# Side-chain replacements in a minibinder against a pyridoxamine 5'-phosphate oxidase domain protein

The target is a pyridoxamine 5'-phosphate oxidase N-terminal domain-containing protein from Actinomycetota: MASLDDIKNDSRRYGPFAFIATTGTDGEPHLAPVAVNWIGDQVAAFVLATSRKVRNVRQNPRATVHYSVGESTKWDSCIVWGDARIADTTAERRELWDKMGYDLKAFEPGGPESDNHVFLLIDPVRATILRTYGMAGRDSWRRT

The starting binder has 87 residues: SDEELLERMRAVAAGPGSSSLSPAERRQLLAQVLRRARDSEAMRDEISDALDEAQVRAGDPATSEEEKQYLIEAVRFILANPDFRLN

Predicted starting complex, target first:
């Protein structure tokens, strides 16, 4: 049984982005890569307010984060399922602005005052680490 | 068509050497895409996904500084356009 800290540490092996899966009321899955970081115990992404993932989360507050898979990590995978919300007030944008680990101003020169971007926050419910497609082990975590 | 316009946008977004368009022609193409996005949720979705992907690619250590700057400039151009901004 892994801890949430074990999940957070393993997830950093895959670089700064992950695929985020969301669905809305129409049931159509949306999957796209985004830059992510852990802010406390939540996975955070800085995304466009107009994106499909934002509309989906407002309609259905759930998301799955799948970190990248490739040869450099021996085809390991890390997956986080969570409760999702959109942090879209100016106060929230100011609070989160400096916590993403990369230069947000490069992509949003208006800074946290601009409402072109919002933060997608994912509070983990469960997570799994698979090593080499699960052939070399599996660890899981669940929120109690 | 919206599909043809998106394919041209994706070619420009693939990198600085991936299109024969001049800088002025690229700006004109993006402006055309953005005008269409004002009236099309599907087009806005595609642009938003492309911009989120640009941030991913610009953050990749393997991405050259030239390509990183190209991506940043494209994102900033789109975000500065009033046809894309939220009310």

The binder's third helix runs past the target's basic Arg52, Lys53 and Arg55 and its nonpolar Phe17, Pro33 and Leu48. The fourth helix meets target Ala106, Phe107 and Asn116. All structures here are computed, so every effect on binding is a prediction rather than a measurement.

Each design makes replacements in the incumbent, the best binder so far.

## Design 1

Isoleucine stands in place of Ser48, which lies against target Leu48 and Ser51 and hydrogen-bonds to Thr50. The variant is predicted to bind less strongly and is dropped. It has no reliable pose to inspect, but a larger side chain lacking a hydroxyl may suit this partly polar spot poorly.

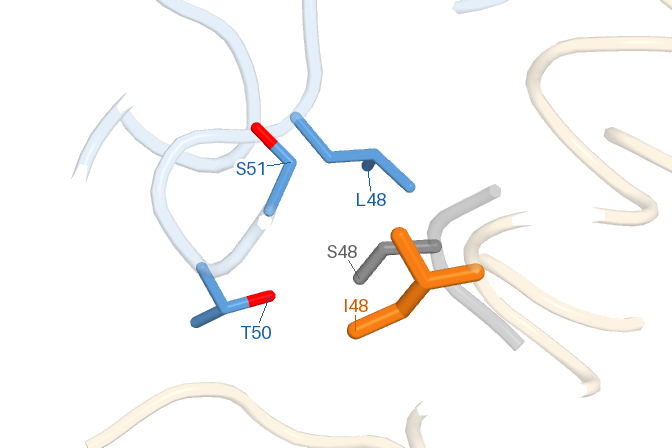
Isoleucine in place of Ser48 near target Leu48, Thr50 and Ser51, with the old side chain gray, the new one orange and the target blue. Each close-up shows one of several predicted models, with close polar atoms joined by dashes; the description keeps to bonds found in a majority of the models.

## Design 2

Valine goes in place of Leu79, which touches target Asn116 from the fourth helix. For predicted binding, the replacement is neutral, and the incumbent stays. Valine keeps the contact and adds a backbone hydrogen bond to Asn116, perhaps offset by the loss of binder Gln55's bond to target Tyr102.

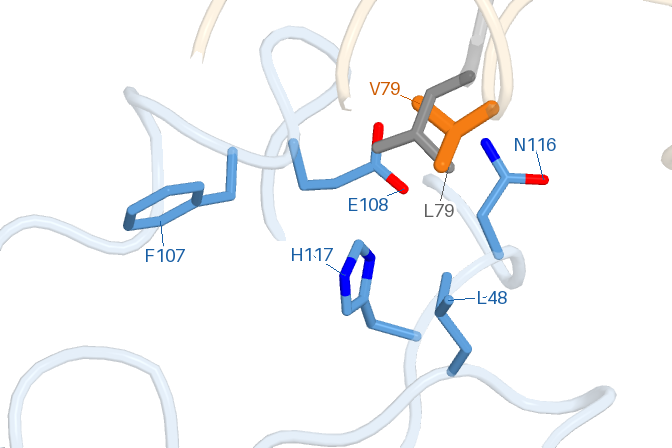
Valine in place of Leu79, with target Phe107, Glu108 and Asn116.

## Design 3

Isoleucine stands in place of Arg76, which hydrogen-bonds to the backbone of target Lys105 and Ala106 and rests on Pro109. With isoleucine present, the binder's hold is expected to loosen greatly, so the incumbent remains. The pose is uncertain, but a short hydrocarbon cannot supply arginine's hydrogen bonds.

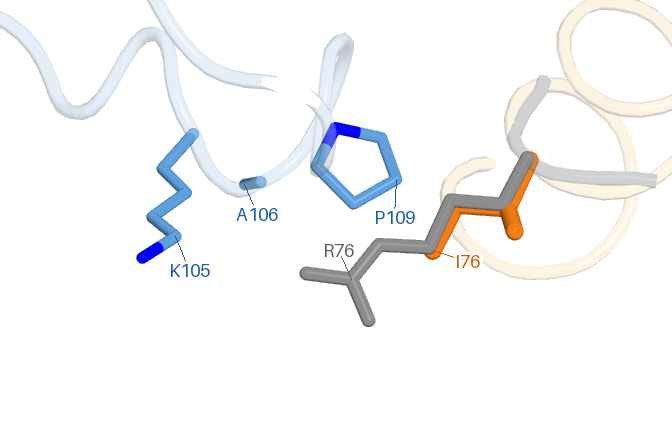
Isoleucine in place of Arg76, overlaid on the incumbent's pose near target Lys105, Ala106 and Pro109.

## Design 4

Lysine goes in place of Asp45, which forms salt bridges with target Arg52 and Arg55. The modeled association seems to deteriorate sharply, and lysine is discarded. No dependable pose emerges, plausibly because a positive charge now faces two arginines.

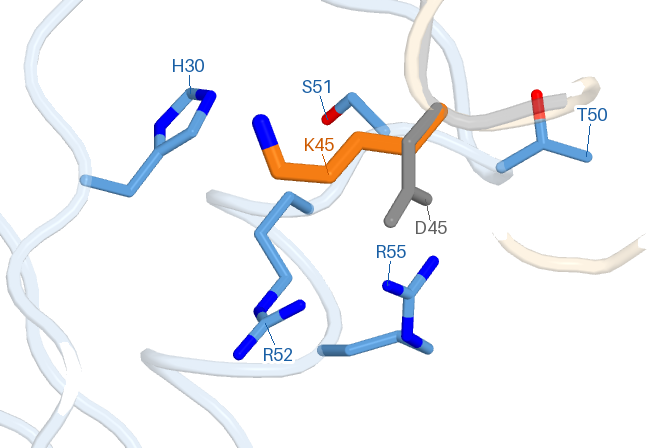
Lysine in place of Asp45, overlaid on the incumbent's pose near target Arg52 and Arg55.

## Design 5

Valine stands in place of Ser48, the partner of target Thr50, and phenylalanine in place of Ile72, which touches target Ala106 and Phe107. Modeling suggests much looser binding, and neither is kept. The binder cannot be placed with confidence; the missing hydroxyl, the bulky ring or both could be responsible.

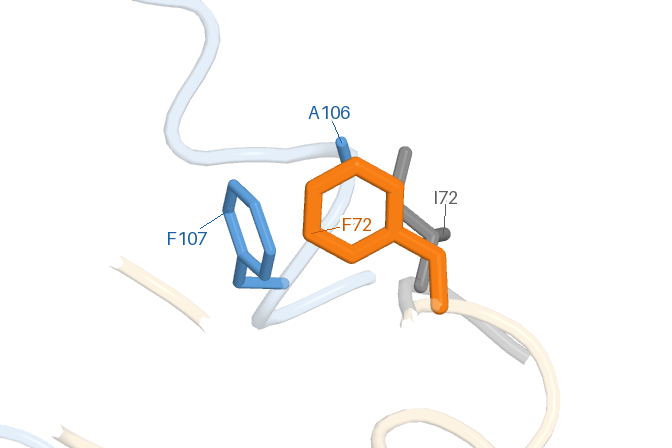
Phenylalanine in place of Ile72, overlaid on the incumbent's pose near target Ala106 and Phe107.

## Design 6

Glycine goes in place of Ala58, whose methyl group rests on target Phe107. This variant is predicted to bind far less strongly and is set aside. Its pose is unresolved, but glycine removes the methyl and tends to destabilize helices, and either effect could matter.

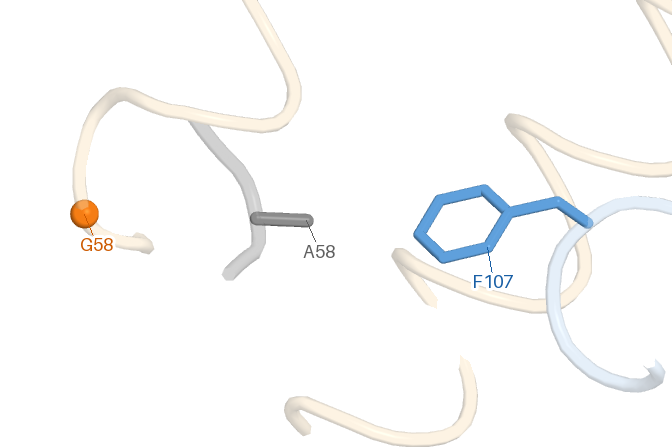
Glycine in place of Ala58, overlaid on the incumbent's pose near target Phe107.

## Design 7

Phenylalanine stands in place of Asp52, which touches target Val47 and pairs with Lys53, and asparagine in place of Glu53, which lies on target Pro33. For predicted binding, the pair is highly detrimental and is rejected. No trustworthy pose results. The forfeited salt bridge is a likely cause, though the replacements are not separated.

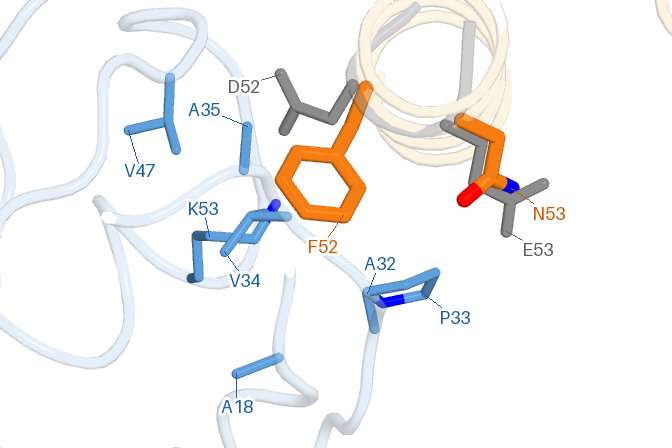
Phenylalanine and asparagine in place of Asp52 and Glu53, overlaid on the incumbent's pose near target Pro33, Val47 and Lys53.

## Design 8

Methionine goes in place of Arg44, which touches target Thr50, and lysine in place of Gln55, which lies on target Phe107 and hydrogen-bonds to Tyr102 and His117. With both present, the hold is expected to tighten, and this design becomes the incumbent.

Methionine only grazes Thr50. Lysine keeps the Phe107 and His117 contacts and bonds to the backbone of target Phe46 instead of to Tyr102. That bond may help, as may removing an arginine near the target's basic patch; neither replacement can claim the credit alone.

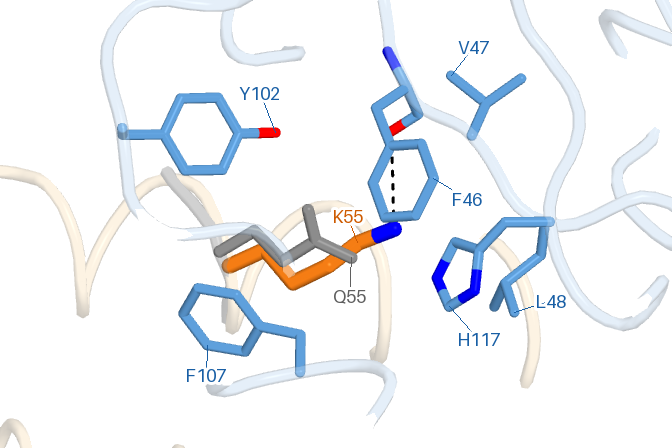
Lysine in place of Gln55, with target Phe46, Tyr102, Phe107 and His117.

## Design 9

Leucine stands in place of Gly59, which scarcely reaches target Phe17. The modeled association seems to improve, and leucine joins the incumbent. It packs against target Phe17, Tyr102 and Phe107, probably filling an aromatic-lined space that glycine leaves empty. Leucine also favors a helix more than glycine does.

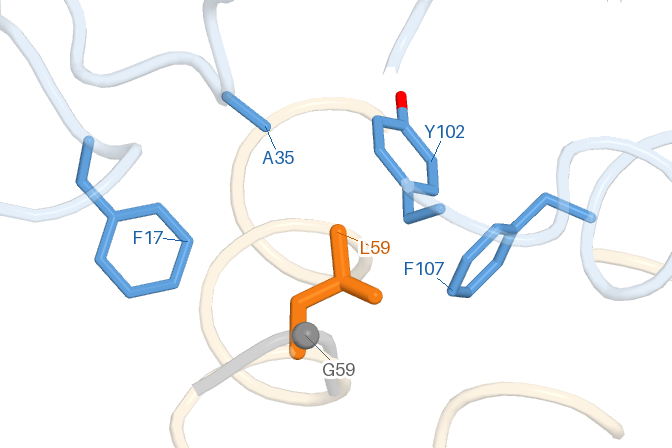
Leucine in place of Gly59, with target Phe17, Tyr102 and Phe107.

## Design 10

Lysine goes in place of Glu41, the salt-bridge partner of target Arg55, and methionine in place of Ala58, beside target Phe107. The modeled complex suggests looser binding, so the incumbent stands. Lysine puts a like charge near Arg55. Methionine still touches Phe107, but binder Ile72 loses both Ala106 and Phe107. Repulsion and crowding may each contribute.

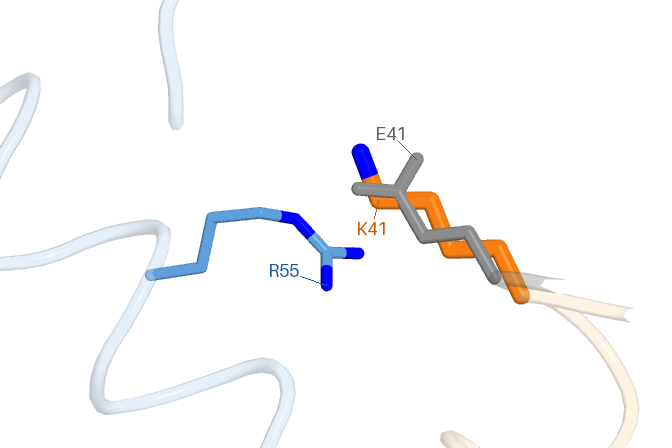
Lysine in place of Glu41, with target Arg55.

## Design 11

Valine stands in place of Leu51, which rests on target Leu48, and leucine in place of Asp52, which bonds to that residue's backbone and pairs with target Lys53. The variant is expected to bind far less strongly and is abandoned. Its pose is indeterminate. As in design 7, losing the aspartate is suspect, but again it is not the only change.

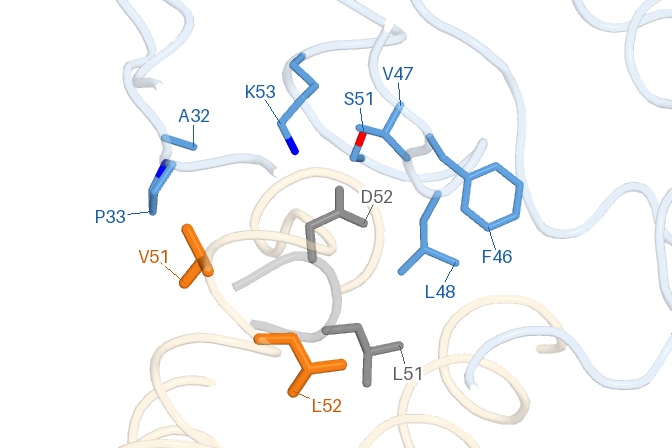
Valine and leucine in place of Leu51 and Asp52, overlaid on the incumbent's pose near target Leu48 and Lys53.

## Design 12

Arginine goes in place of Glu53, which lies on target Pro33. For predicted binding, this charge reversal is neutral and is not adopted. Arginine also lies on Pro33, suggesting that the contact uses the hydrocarbon stem common to both side chains.

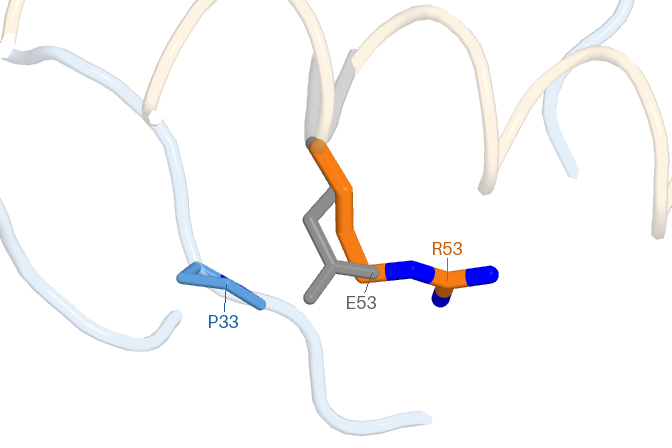
Arginine in place of Glu53, with target Pro33.

## Design 13

Phenylalanine stands in place of the terminal Asn87, which brushes target Thr50. The binder's hold is expected to stay about the same, and the incumbent is unchanged. The ring finds no lasting contact, presumably because the chain end is mobile.

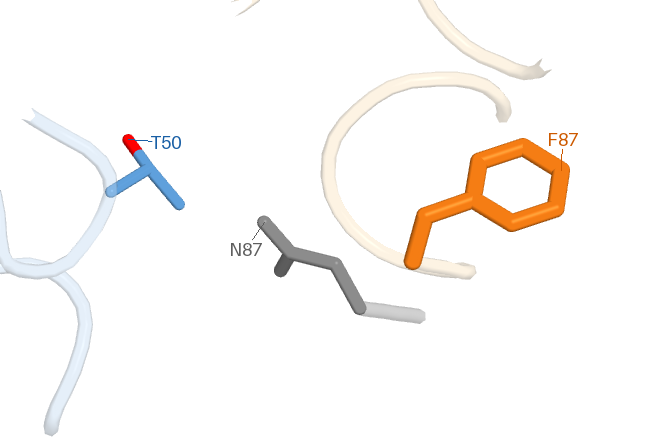
Phenylalanine in place of Asn87, with target Thr50.

## Design 14

Threonine goes in place of Ser48, which hydrogen-bonds to target Thr50, and valine in place of Leu79, against target Asn116. The modeled association seems to improve, and both enter the incumbent.

Threonine packs against target Leu48 and Ser51 without serine's hydrogen bonds, valine again makes a backbone bond to Asn116, and binder Leu86 settles on Thr50. Valine's earlier neutrality points toward threonine, but that test used a different incumbent. Given designs 1 and 5, position 48 may accept branching if the side chain stays small and polar.

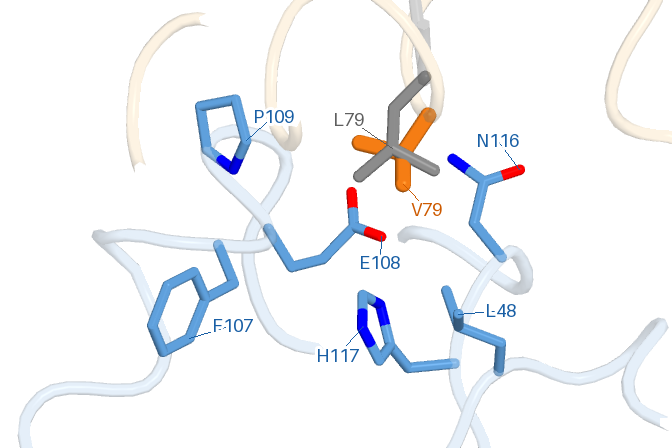
Valine in place of Leu79, with target Phe107, Pro109 and Asn116.

## Design 15

Isoleucine stands in place of Lys55, which bonds to target Phe46 and His117, and tyrosine in place of Phe84, which rests on target Leu48. The modeled complex suggests much looser binding, and both are rejected. Isoleucine retains only the contact with target Phe107, while tyrosine trades Leu48 packing for a hydrogen bond to target Thr50. Either loss could explain the decline.

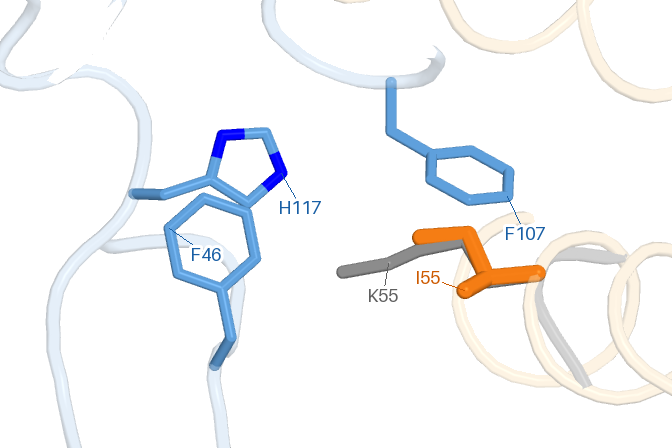
Isoleucine in place of Lys55, with target Phe46, Phe107 and His117.

## Design 16

Alanine goes in place of Val79, against target Asn116, and glutamate in place of Arg85, which only skims target Thr50. The variant is predicted to bind far less strongly and is not retained. Alanine keeps the backbone bond but touches target Glu108 instead of packing on Asn116, and glutamate has no stable partner. These modest shifts do not explain so large a drop.

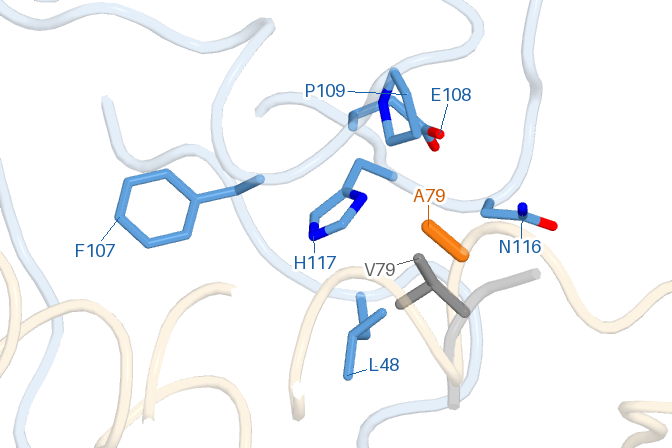
Alanine in place of Val79, with target Glu108 and Asn116.

## Design 17

Phenylalanine stands in place of Leu59, now against target Tyr102 and Phe107, and glutamate in place of Arg85, near target Thr50. For predicted binding, the pair is highly detrimental, and the incumbent stays.

The ring additionally reaches target Ala35 and Asp103, but binder Lys55 loses its bond to target Phe46, and binder Val56 leaves target Pro33. The ring may be too large. However, the glutamate, again without a partner, appears in design 16 too and could underlie both declines.

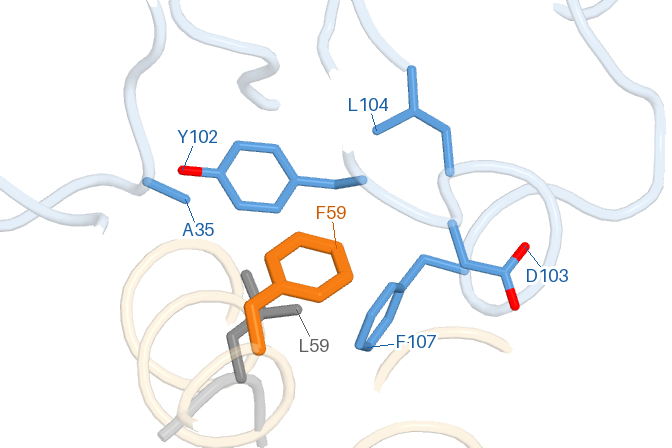
Phenylalanine in place of Leu59, with target Ala35, Tyr102, Asp103 and Phe107.

## The resulting binder

Design 14 is the best overall, carrying Met44, Thr48, Lys55, Leu59 and Val79. Its interface is modeled confidently, and it is predicted to bind far better than the starting binder.

Final sequence: SDEELLERMRAVAAGPGSSSLSPAERRQLLAQVLRRARDSEAMMDEITDALDEAKVRALDPATSEEEKQYLIEAVRFIVANPDFRLN

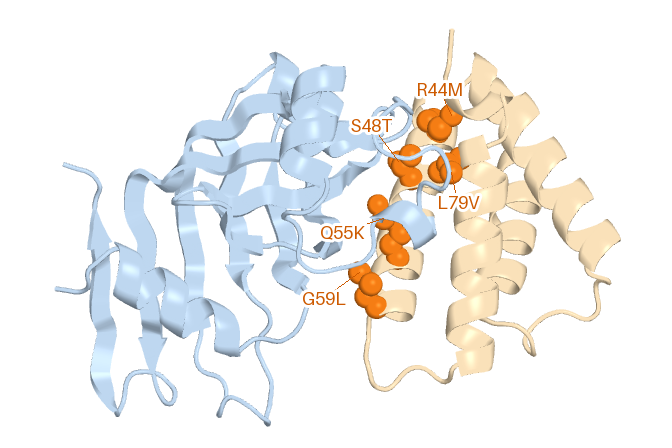
The final complex, with the target pale blue, the binder pale orange and the replaced side chains as orange spheres.

## What the target wants

The predictions favor acidic binder residues at 41, 45 and 52, facing target Arg55, Arg52 and Lys53. Around target Phe107 they favor closely fitted nonpolar groups: Ala58, Leu59, Ile72 and Val75. Binder Val56 covers target Phe17 and Pro33, while Leu51, Phe84 and a small polar Thr48 meet target Leu48. Long hydrogen-bond donors, Lys55 and Arg76, reach the target's backbone. Position 79 accepts leucine or valine, and positions 53 and 87 tolerate the single replacements tried.

The predictions disfavor positive charge opposite the target's arginines, hydrocarbon side chains at 48 or 76, and glycine at 58. On the weaker evidence of paired replacements, they also argue against nonpolar residues at 52 or 55, extra bulk at 58 or 72, phenylalanine at 59 and glutamate at 85.